# Nanobody replacements against ribosomal protein L11 methyltransferase

The target is the 50S ribosomal protein L11 methyltransferase of Xanthomonadaceae.

Target sequence, possibly a single domain: ERLGGGDVLDFGCGSGILALAALKLGAVYAVGVDNDPQALLASRENALRNRVAERLEVYLPAEAPVRRYPVVVANILASTLVALAERLAGYVAPGGRLALSGILRGEEEEVLRCYAVWLDVLGCEEEDGWIRIDGVRRC

Starting nanobody, numbered sequentially and not by an antibody scheme: DVQLVESGGGLVQPGGSLRLSCAASESSISGLDLAWYRQGPGEQRELVAVIDTKSMTLYADSVKGRFTISRDNAKNMVYLLMSNLRPEDTAVYYCNRFDYTPWGQGTQVTVSS

Structure prediction before any mutation:
């Protein structure tokens, strides 16, 4: 979750709020991915309003660059996290951080089991019925 | 529209802890992205922590591992638990919707021996 000097991938970015927060908190560059074209438009508009448009790129999933990031956040449904686990883990640089949200209470066991293949889990916390899982990519 | 009021600030010695509270009224916070900001003497206001609608959190590197943002939608509250405080954490702390213009009065935190 440390952001200084690195790039962040926000998978399932919506209107880009987490990507924008990351840039304001010290990330050098952010990439947002969302399958909704309106979310991509909203993200670009929000980046312009916040004067960080030059540091944010957004893509549909099929168009997203193949690369690794030191920090990846994904706020999407648990079933989608499981279905895309290999792809999402593949975005995380070795030793990098992955934060997963969009997980309802009771869904976390399947997500944890799935991602244990690639991650050392640092935490699994609940707040207001939502689960957040944080992990570090193993080599 | 939601109104947010900060409290819980005070004078604390280095290494100490404080829990800031942000009470919301007039409407629910459950659909809002929320944040704590701070403004030190002679400095611009800076983002400290963000919590989104599904409780994903991000922190400034300067506070990571020492500060914890949380939310309680049922009580309409946002919190900032600050531990291992340092003199450079001295600031007025503001709670607000992420990237929203109207600011409250804030709550003063002073870390001094």
């Amino acid at each position: 979750e440390r952001l200084g000097g690195g790039d962040v991938l926000d998978f399932g970015c919506g209107s880009g709020i987490l990507a924008l927060a990351a840039l304001k908190l010290g990330a050098v560059y952010a990439v947002g991915v969302d399958n909704d074209p309106q979310a991509l438009l909203a993200s670009r508009e929000n980046a312009l309003r916040n004067r960080v448009a030059e540091r944010l790129e957004v893509y549909l999933p099929a168009e997203a660059p193949v690369r690794r990031y030191p920090v990846v956040v994904a706020n999407i449904l648990a079933s989608t996290l499981v279905a895309l686990a290999e792809r999402l883990a593949g975005y995380v640089a070795p030793g990098g951080r992955l934060a997963l949200s969009g997980i309802l209470r009771g869904e976390e066991e399947e997500v944890l089991r799935c991602y244990a293949v690639w991650l050392d889990v640092l935490g699994c916390e609940e707040e207001d019925g939502w689960i957040r899982i944080d992990g570090v990519r193993r080599c | 529209d939601v109104q947010l009021v900060e409290s819980g600030g005070g004078l604390v010695q280095p290494g100490g802890s404080l829990r800031l509270s942000c009470a919301a009224s007039e409407s629910s916070i459950s659909g809002l992205d929320l944040a704590w900001y701070r403004q030190g003497p002679g400095e611009q206001r800076e983002l400290v922590a963000v919590i989104d609608t599904k409780s994903m959190t991000l922190y400034a590197d300067s506070v990571k591992g020492r500060f914890t943002i949380s939310r309680d939608n049922a009580k309409n509250m946002v919190y900032l638990l600050m531990s291992n405080l340092r003199p450079e954490d001295t600031a007025v702390y503001y709670c607000n919707r992420f990237d929203y213009t109207p600011w409250g009065q804030g709550t003063q935190v002073t870390v001094s021996s």

However plausible they seem, all structures and binding effects here are predictions, not measurements.

## D52→Y and Y59→E

The mutant carrying D52→Y and Y59→E ranks far worse than the starting nanobody, which remains the working design. In the binder's CDR2 loop, D52 rests on target L18 and hydrogen-bonds to target N75, while Y59 only grazes the surface. No reliable complex emerges for the mutant. Tyrosine may be too bulky at 52, although the two replacements are not separated.

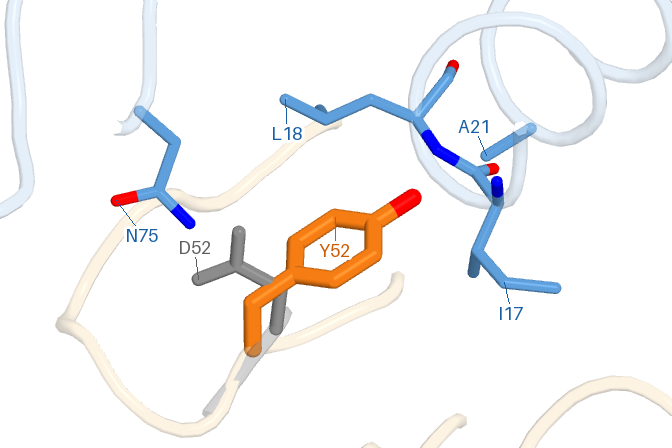
D52→Y near target I17, L18, A21 and N75, with the old side chain gray, the new one orange and target residues blue. Each close-up shows one of several predicted models, with close polar atoms joined by dashes; the discussion ignores those that don't recur across predictions.

## I51→K and D99→H

With I51→K and D99→H, predicted binding is much weaker than for the working design. I51 in CDR2 hardly reaches the target, but D99 in CDR3 forms a salt bridge with target K24 and a hydrogen bond with target N50. Histidine lacks the negative charge, a possible cause, though the mutant's placement is too uncertain to tell.

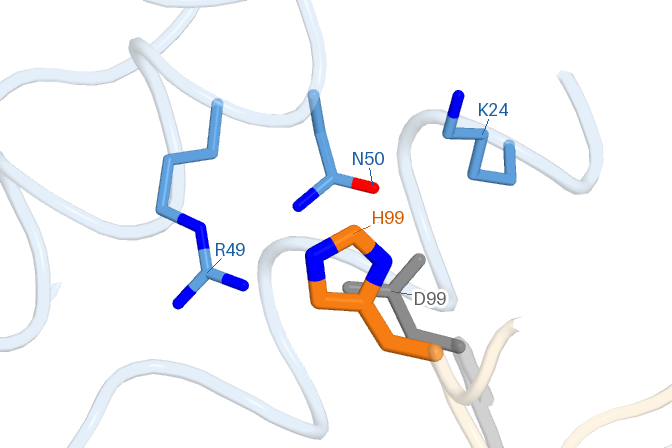
D99→H beside target K24, R49 and N50.

## S55→Y and L58→V

Pairing S55→Y with L58→V scores far below the working design. Binder S55 lies against target E127 and makes a backbone hydrogen bond to target R132, while L58 covers L18, A21 and A22 on a target helix. Valine may fall short of this nonpolar patch, or tyrosine may crowd the loop; there is no dependable model to decide between them.

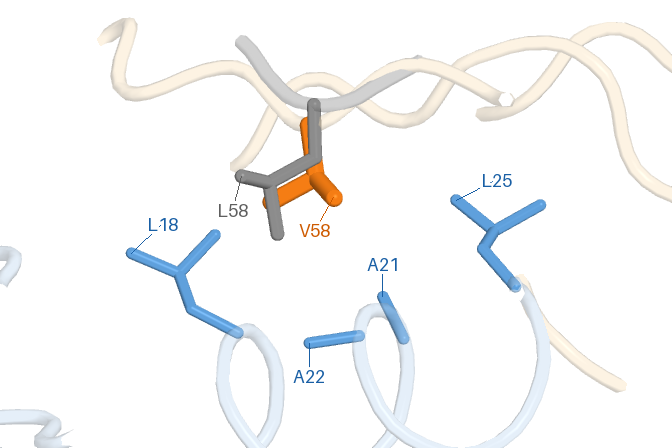
L58→V with target L18, A21, A22 and L25.

## D33→N and T57→A

D33→N and T57→A leave the ranking about level and are not kept. Either residue at CDR1 position 33 touches target I17, and either residue at CDR2 position 57 merely brushes target R132. The charge at 33 appears to matter little.

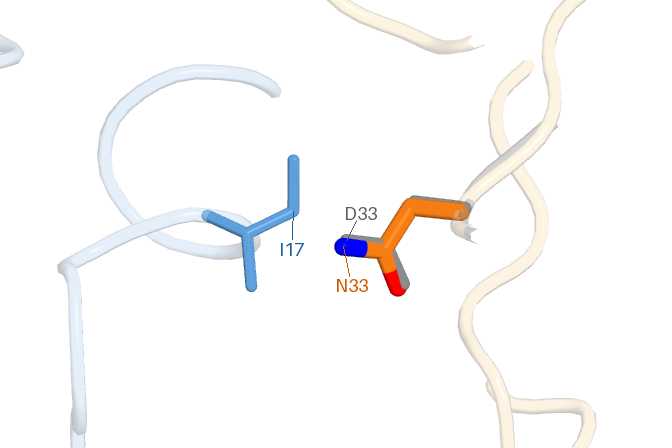
D33→N next to target I17.

## S55→V, Y59→F and F98→N

The combination of S55→V, Y59→F and F98→N ranks much worse. In the working design, F98 of CDR3 lies across target I17, L20, A21 and K24, a largely hydrophobic surface that a small polar amide would probably cover poorly. The mutant also loses hydroxyls at 55 and 59 and cannot be placed with confidence, so the cause stays open.

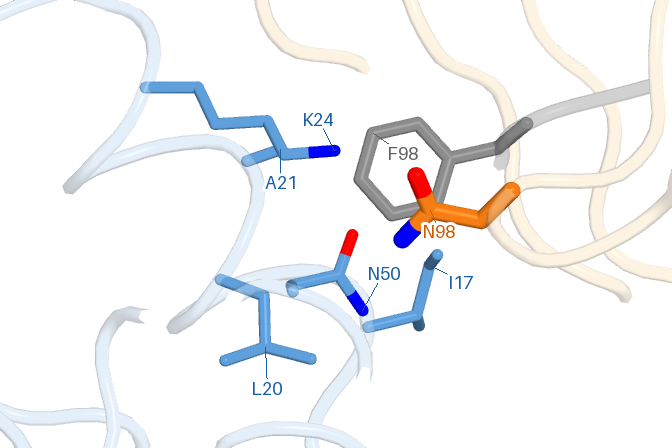
F98→N among target I17, L20, A21, K24 and N50.

## K54→L and M56→L

Predicted binding becomes far weaker with K54→L and M56→L. Binder K54 lies along target N75 and W130, with a backbone hydrogen bond to target S101. M56 reaches between helix and sheet, touching target L18, A99, L100, S101 and R132. Shorter, branched leucines may fit badly where these flexible chains lie, but no trustworthy complex shows this.

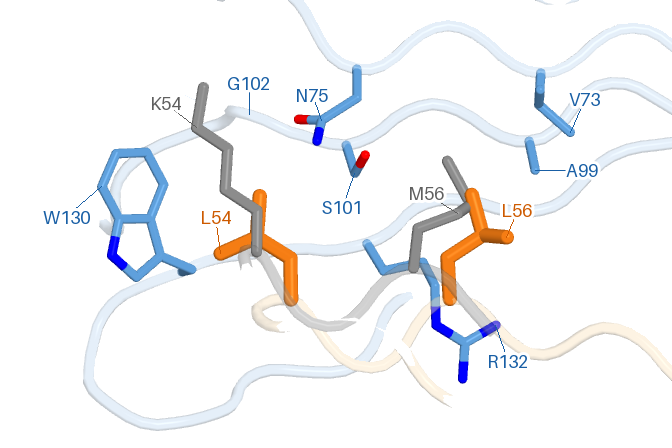
M56→L and K54→L with target V73, N75, A99, S101 and W130.

## I51→S, S55→N and T57→V

The mutant with I51→S, S55→N and T57→V ranks better and becomes the working design. N55 retains serine's contacts and adds a hydrogen bond to the backbone of target E127. V57 settles against target R132, which threonine only skimmed, while M56 loses its contact with that arginine. S51 has no consistent partner. The gain plausibly comes from 55 and 57, though neither is tested alone.

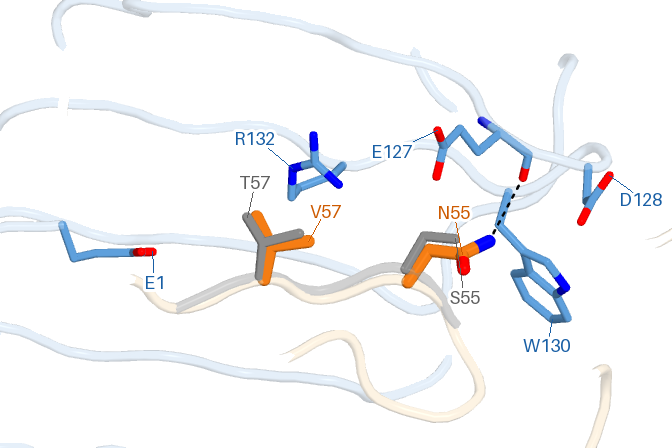
S55→N and T57→V near target E127, D128, W130 and R132.

## D52→N and V57→L

Adding D52→N and V57→L makes predicted binding much stronger, and both are carried forward. N52 stays on target L18 but gives up the hydrogen bond to target N75. Leucine, like valine, leans on target R132. The new contacts belong to the unchanged N55, which now lies against target W130 and hydrogen-bonds to the backbone of target E125 and W130.

Removing a charge beside a hydrophobic residue may lower the cost of shedding water, and either replacement may help seat the loop against the target's strands.

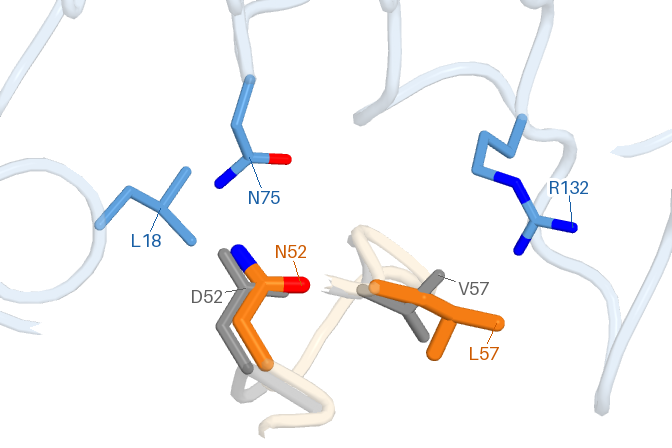
D52→N and V57→L with target L18, N75 and R132.

## D33→L, V50→A and L57→A

Together, D33→L, V50→A and L57→A score far below the new working design. The original side chains touch target I17, A21 and R132, respectively. The mutant has no credible bound arrangement, perhaps because the two alanines withdraw packing from helix and strand at once.

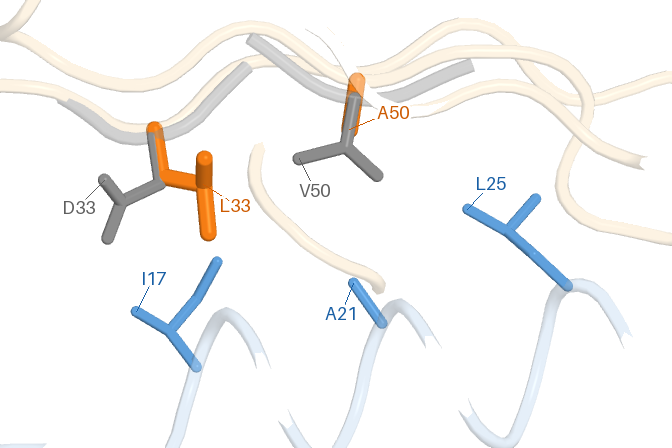
D33→L and V50→A, overlaid on the working design's pose, with target I17, A21 and L25.

## D33→N, N52→D and N55→S

Combining D33→N with the reversions N52→D and N55→S ranks far worse. Position 33 still touches target I17, and D52 regains its hydrogen bond to target N75. S55 bonds to target E127 and keeps the backbone bond to target R132, but lacks asparagine's links to target E125 and W130. Since D33→N was tolerated earlier, the reversions are the likelier cause. A recovered hydrogen bond need not mean a better interface.

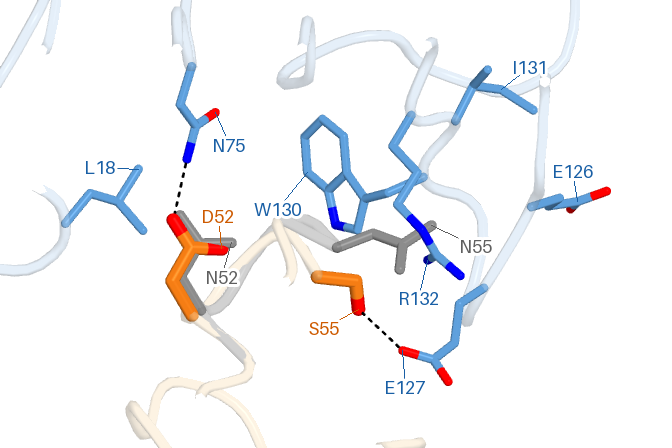
N55→S and N52→D near target L18, N75, E127, W130 and R132.

## N52→Y, N55→H and F98→W

Much weaker predicted binding follows N52→Y, N55→H and F98→W. Each enlarges a residue already in contact: N52 with target L18, N55 with the strands around target W130, and F98 with the target helix. Crowding is a reasonable guess, but the mutant's position is unresolved.

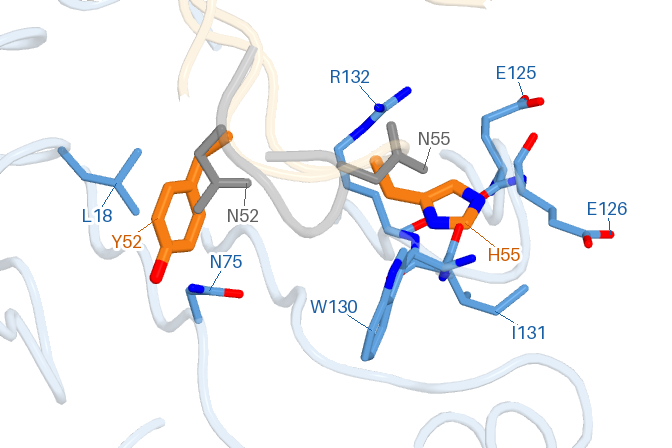
N55→H and N52→Y, superposed on the working design's pose, with target L18, N75, E125, W130 and R132.

## D33→W, L57→Y and Y59→E

The mutant bearing D33→W, L57→Y and Y59→E scores about even with the working design, which is retained. W33 extends from target I17 to L18. Y57 keeps contact with target R132, adds a backbone hydrogen bond to it, and both touches and hydrogen-bonds to target E125. E59 stays peripheral.

Elsewhere, K54 gains a backbone bond with target G102, and M56 takes over from K54 against target N75. However, N52 leaves target L18, and N55 loses its backbone bond to target R132, so gains and losses may cancel. The tolerance of E59 here also casts suspicion on D52→Y in the first mutant.

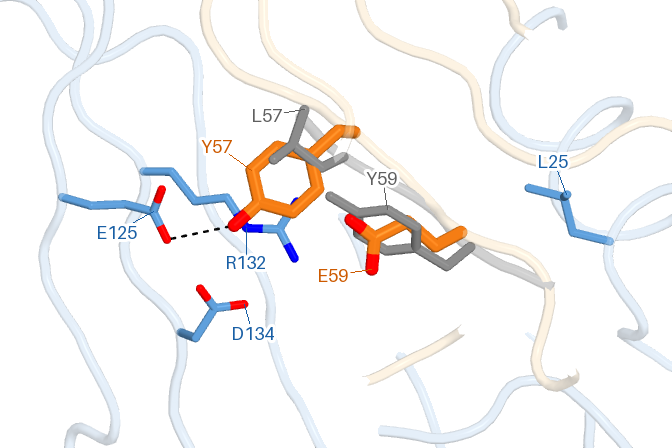
L57→Y and Y59→E with target L25, E125, R132 and D134.

## V50→G and F98→I

V50→G with F98→I ranks much worse than the working design. V50 and F98 both meet target A21, and the ring also covers neighboring helix residues. Shrinking both probably leaves this patch underfilled, although the modelled complex is too doubtful to reveal new contacts.

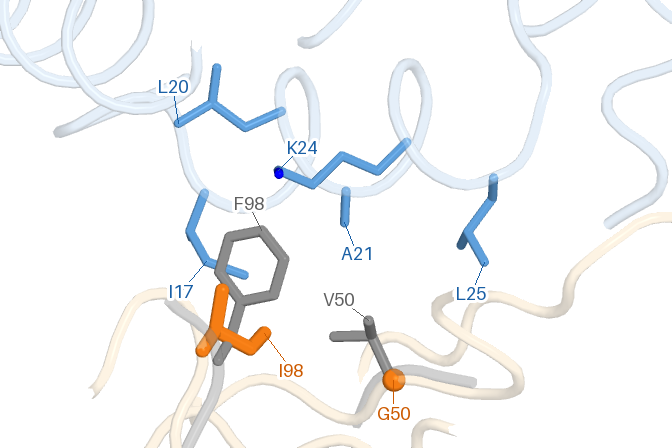
F98→I and V50→G, laid onto the working design's pose, with target I17, L20, A21, K24 and L25.

## S51→I, M56→I and L57→A

Predicted binding is far weaker after S51→I, M56→I and L57→A. I56 still touches target L18, V73 and S101 and picks up N75, but misses target A99 and L100, which methionine reached. A57 scarcely meets target R132, and I51 makes no stable contact. Framework L47 also loses target A21 and K24. Reduced reach at 56 and 57 may loosen the wider interface.

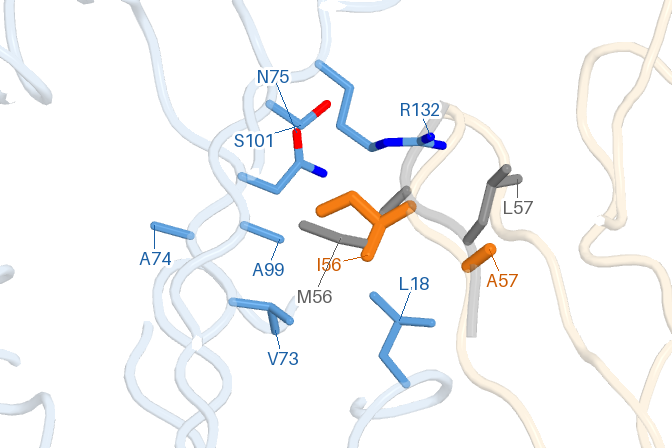
M56→I and L57→A among target L18, V73, N75, A99, S101 and R132.

## T53→I and K54→I

The T53→I and K54→I mutant scores far below the working design. Position 53 only grazes target W130, before and after. I54 retains target N75 and W130 but exchanges target G102 for S101. Further along, M56 loses target L100, and L58 loses target L18 and A22, suggesting that the adjacent isoleucines shift CDR2 away from its hydrophobic seat.

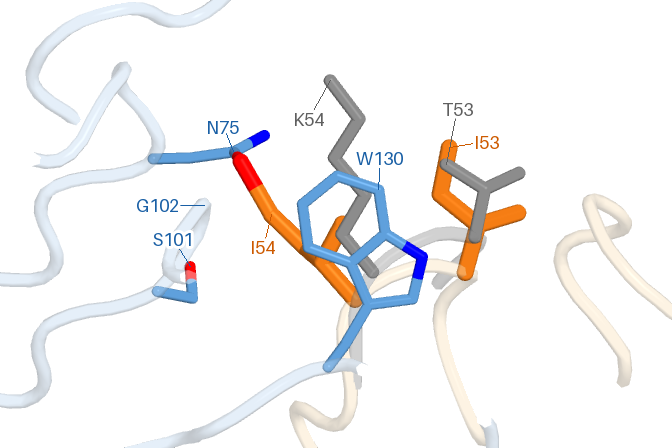
K54→I and T53→I beside target N75, S101, G102 and W130.

## N55→R and Y59→I

With N55→R and Y59→I, the design ranks far worse. Arginine forms salt bridges with target E127 and D128 but forfeits asparagine's hydrogen bonds to the backbone of target E125 and W130. Position 59 remains marginal, and framework K64 loses target R2. Charge pairing seems a poor substitute for a fitted amide here, though I59 may share the blame.

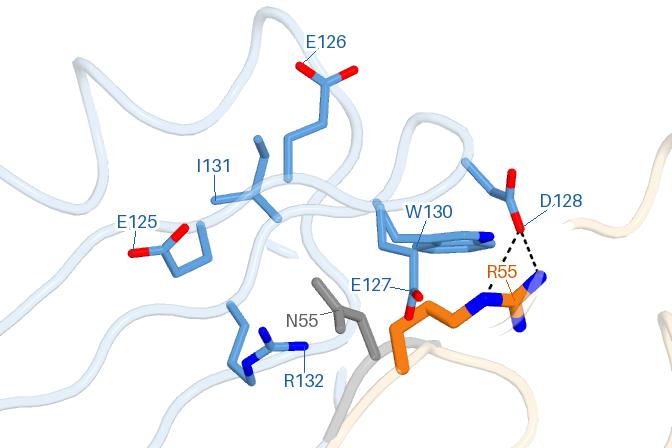
N55→R with target E125, E127, D128, W130 and R132.

## T53→S and L57→P

T53→S and L57→P greatly weaken predicted binding. S53, like threonine, is barely within reach of target W130, and P57 still touches target R132. Yet N55 loses its backbone bond to that arginine, while V50 and L58 lose target A21 and A22, respectively. Proline restricts the backbone and lacks an amide hydrogen, so it may distort CDR2.

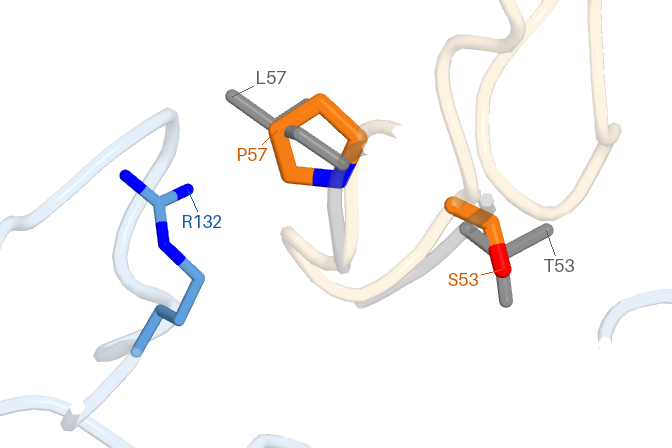
L57→P and T53→S with target R132.

## L58→I and D99→W

The pair L58→I and D99→W scores far below the working design. There, L58 spans target L18, A21, A22 and L25, while D99 forms a salt bridge with target R49 and a hydrogen bond with target N50. Altered branching or lost charge could each be responsible; the mutant yields no reliable structure to distinguish them.

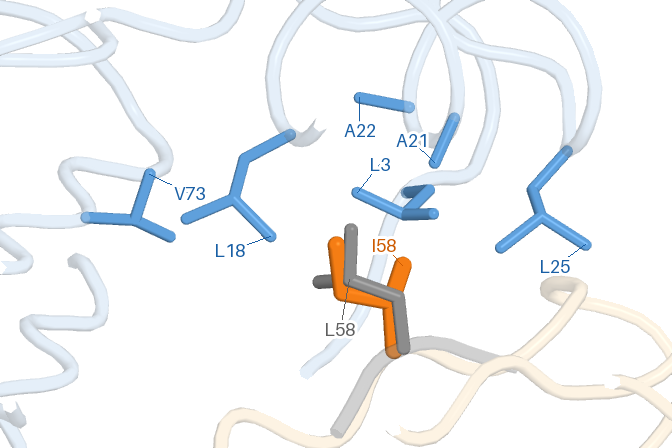
L58→I among target L3, L18, A21, A22, L25 and V73.

## The resulting design

The best design carries I51→S, D52→N, S55→N and T57→L, the last by way of valine. It ranks far better than the start, and its interface is modelled with confidence.

Final sequence: DVQLVESGGGLVQPGGSLRLSCAASESSISGLDLAWYRQGPGEQRELVAVSNTKNMLLYADSVKGRFTISRDNAKNMVYLLMSNLRPEDTAVYYCNRFDYTPWGQGTQVTVSS

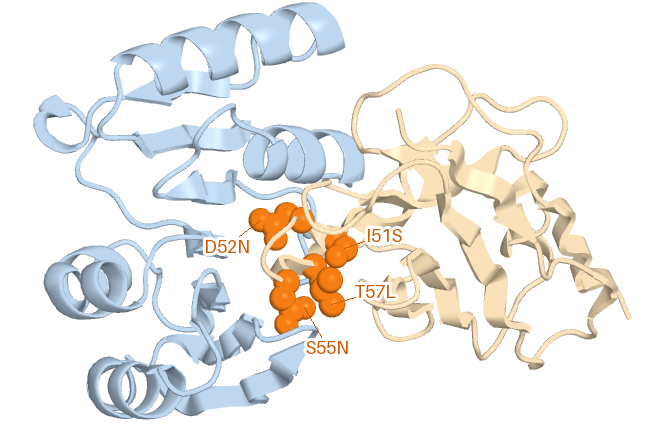
The whole final complex, with the target pale blue, the binder pale orange and side chains that differ from the start as orange spheres.

## What the target wants from a binder

The predictions favor hydrophobic cover for the target helix from I17 to L25, supplied by binder L47, V50, L58 and F98, with flexible M56 reaching between helix and sheet. In CDR2 they favor neutral asparagine at 52, long K54 beside target W130, asparagine at 55 bonding to the target backbone, and leucine at 57 against target R132. Around this core, binder D99 pairs with a basic target residue, and framework D61, R71 and N73 add hydrogen bonds.

Positions 33 and 59 appear more permissive. The predictions disfavor mutants with rings at 52 or 55, arginine at 55, branched chains at 54 or 56, proline at 57, reduced helix coverage or loss of the acid at 99. Because every mutant combines replacements, these preferences for individual positions remain inferences.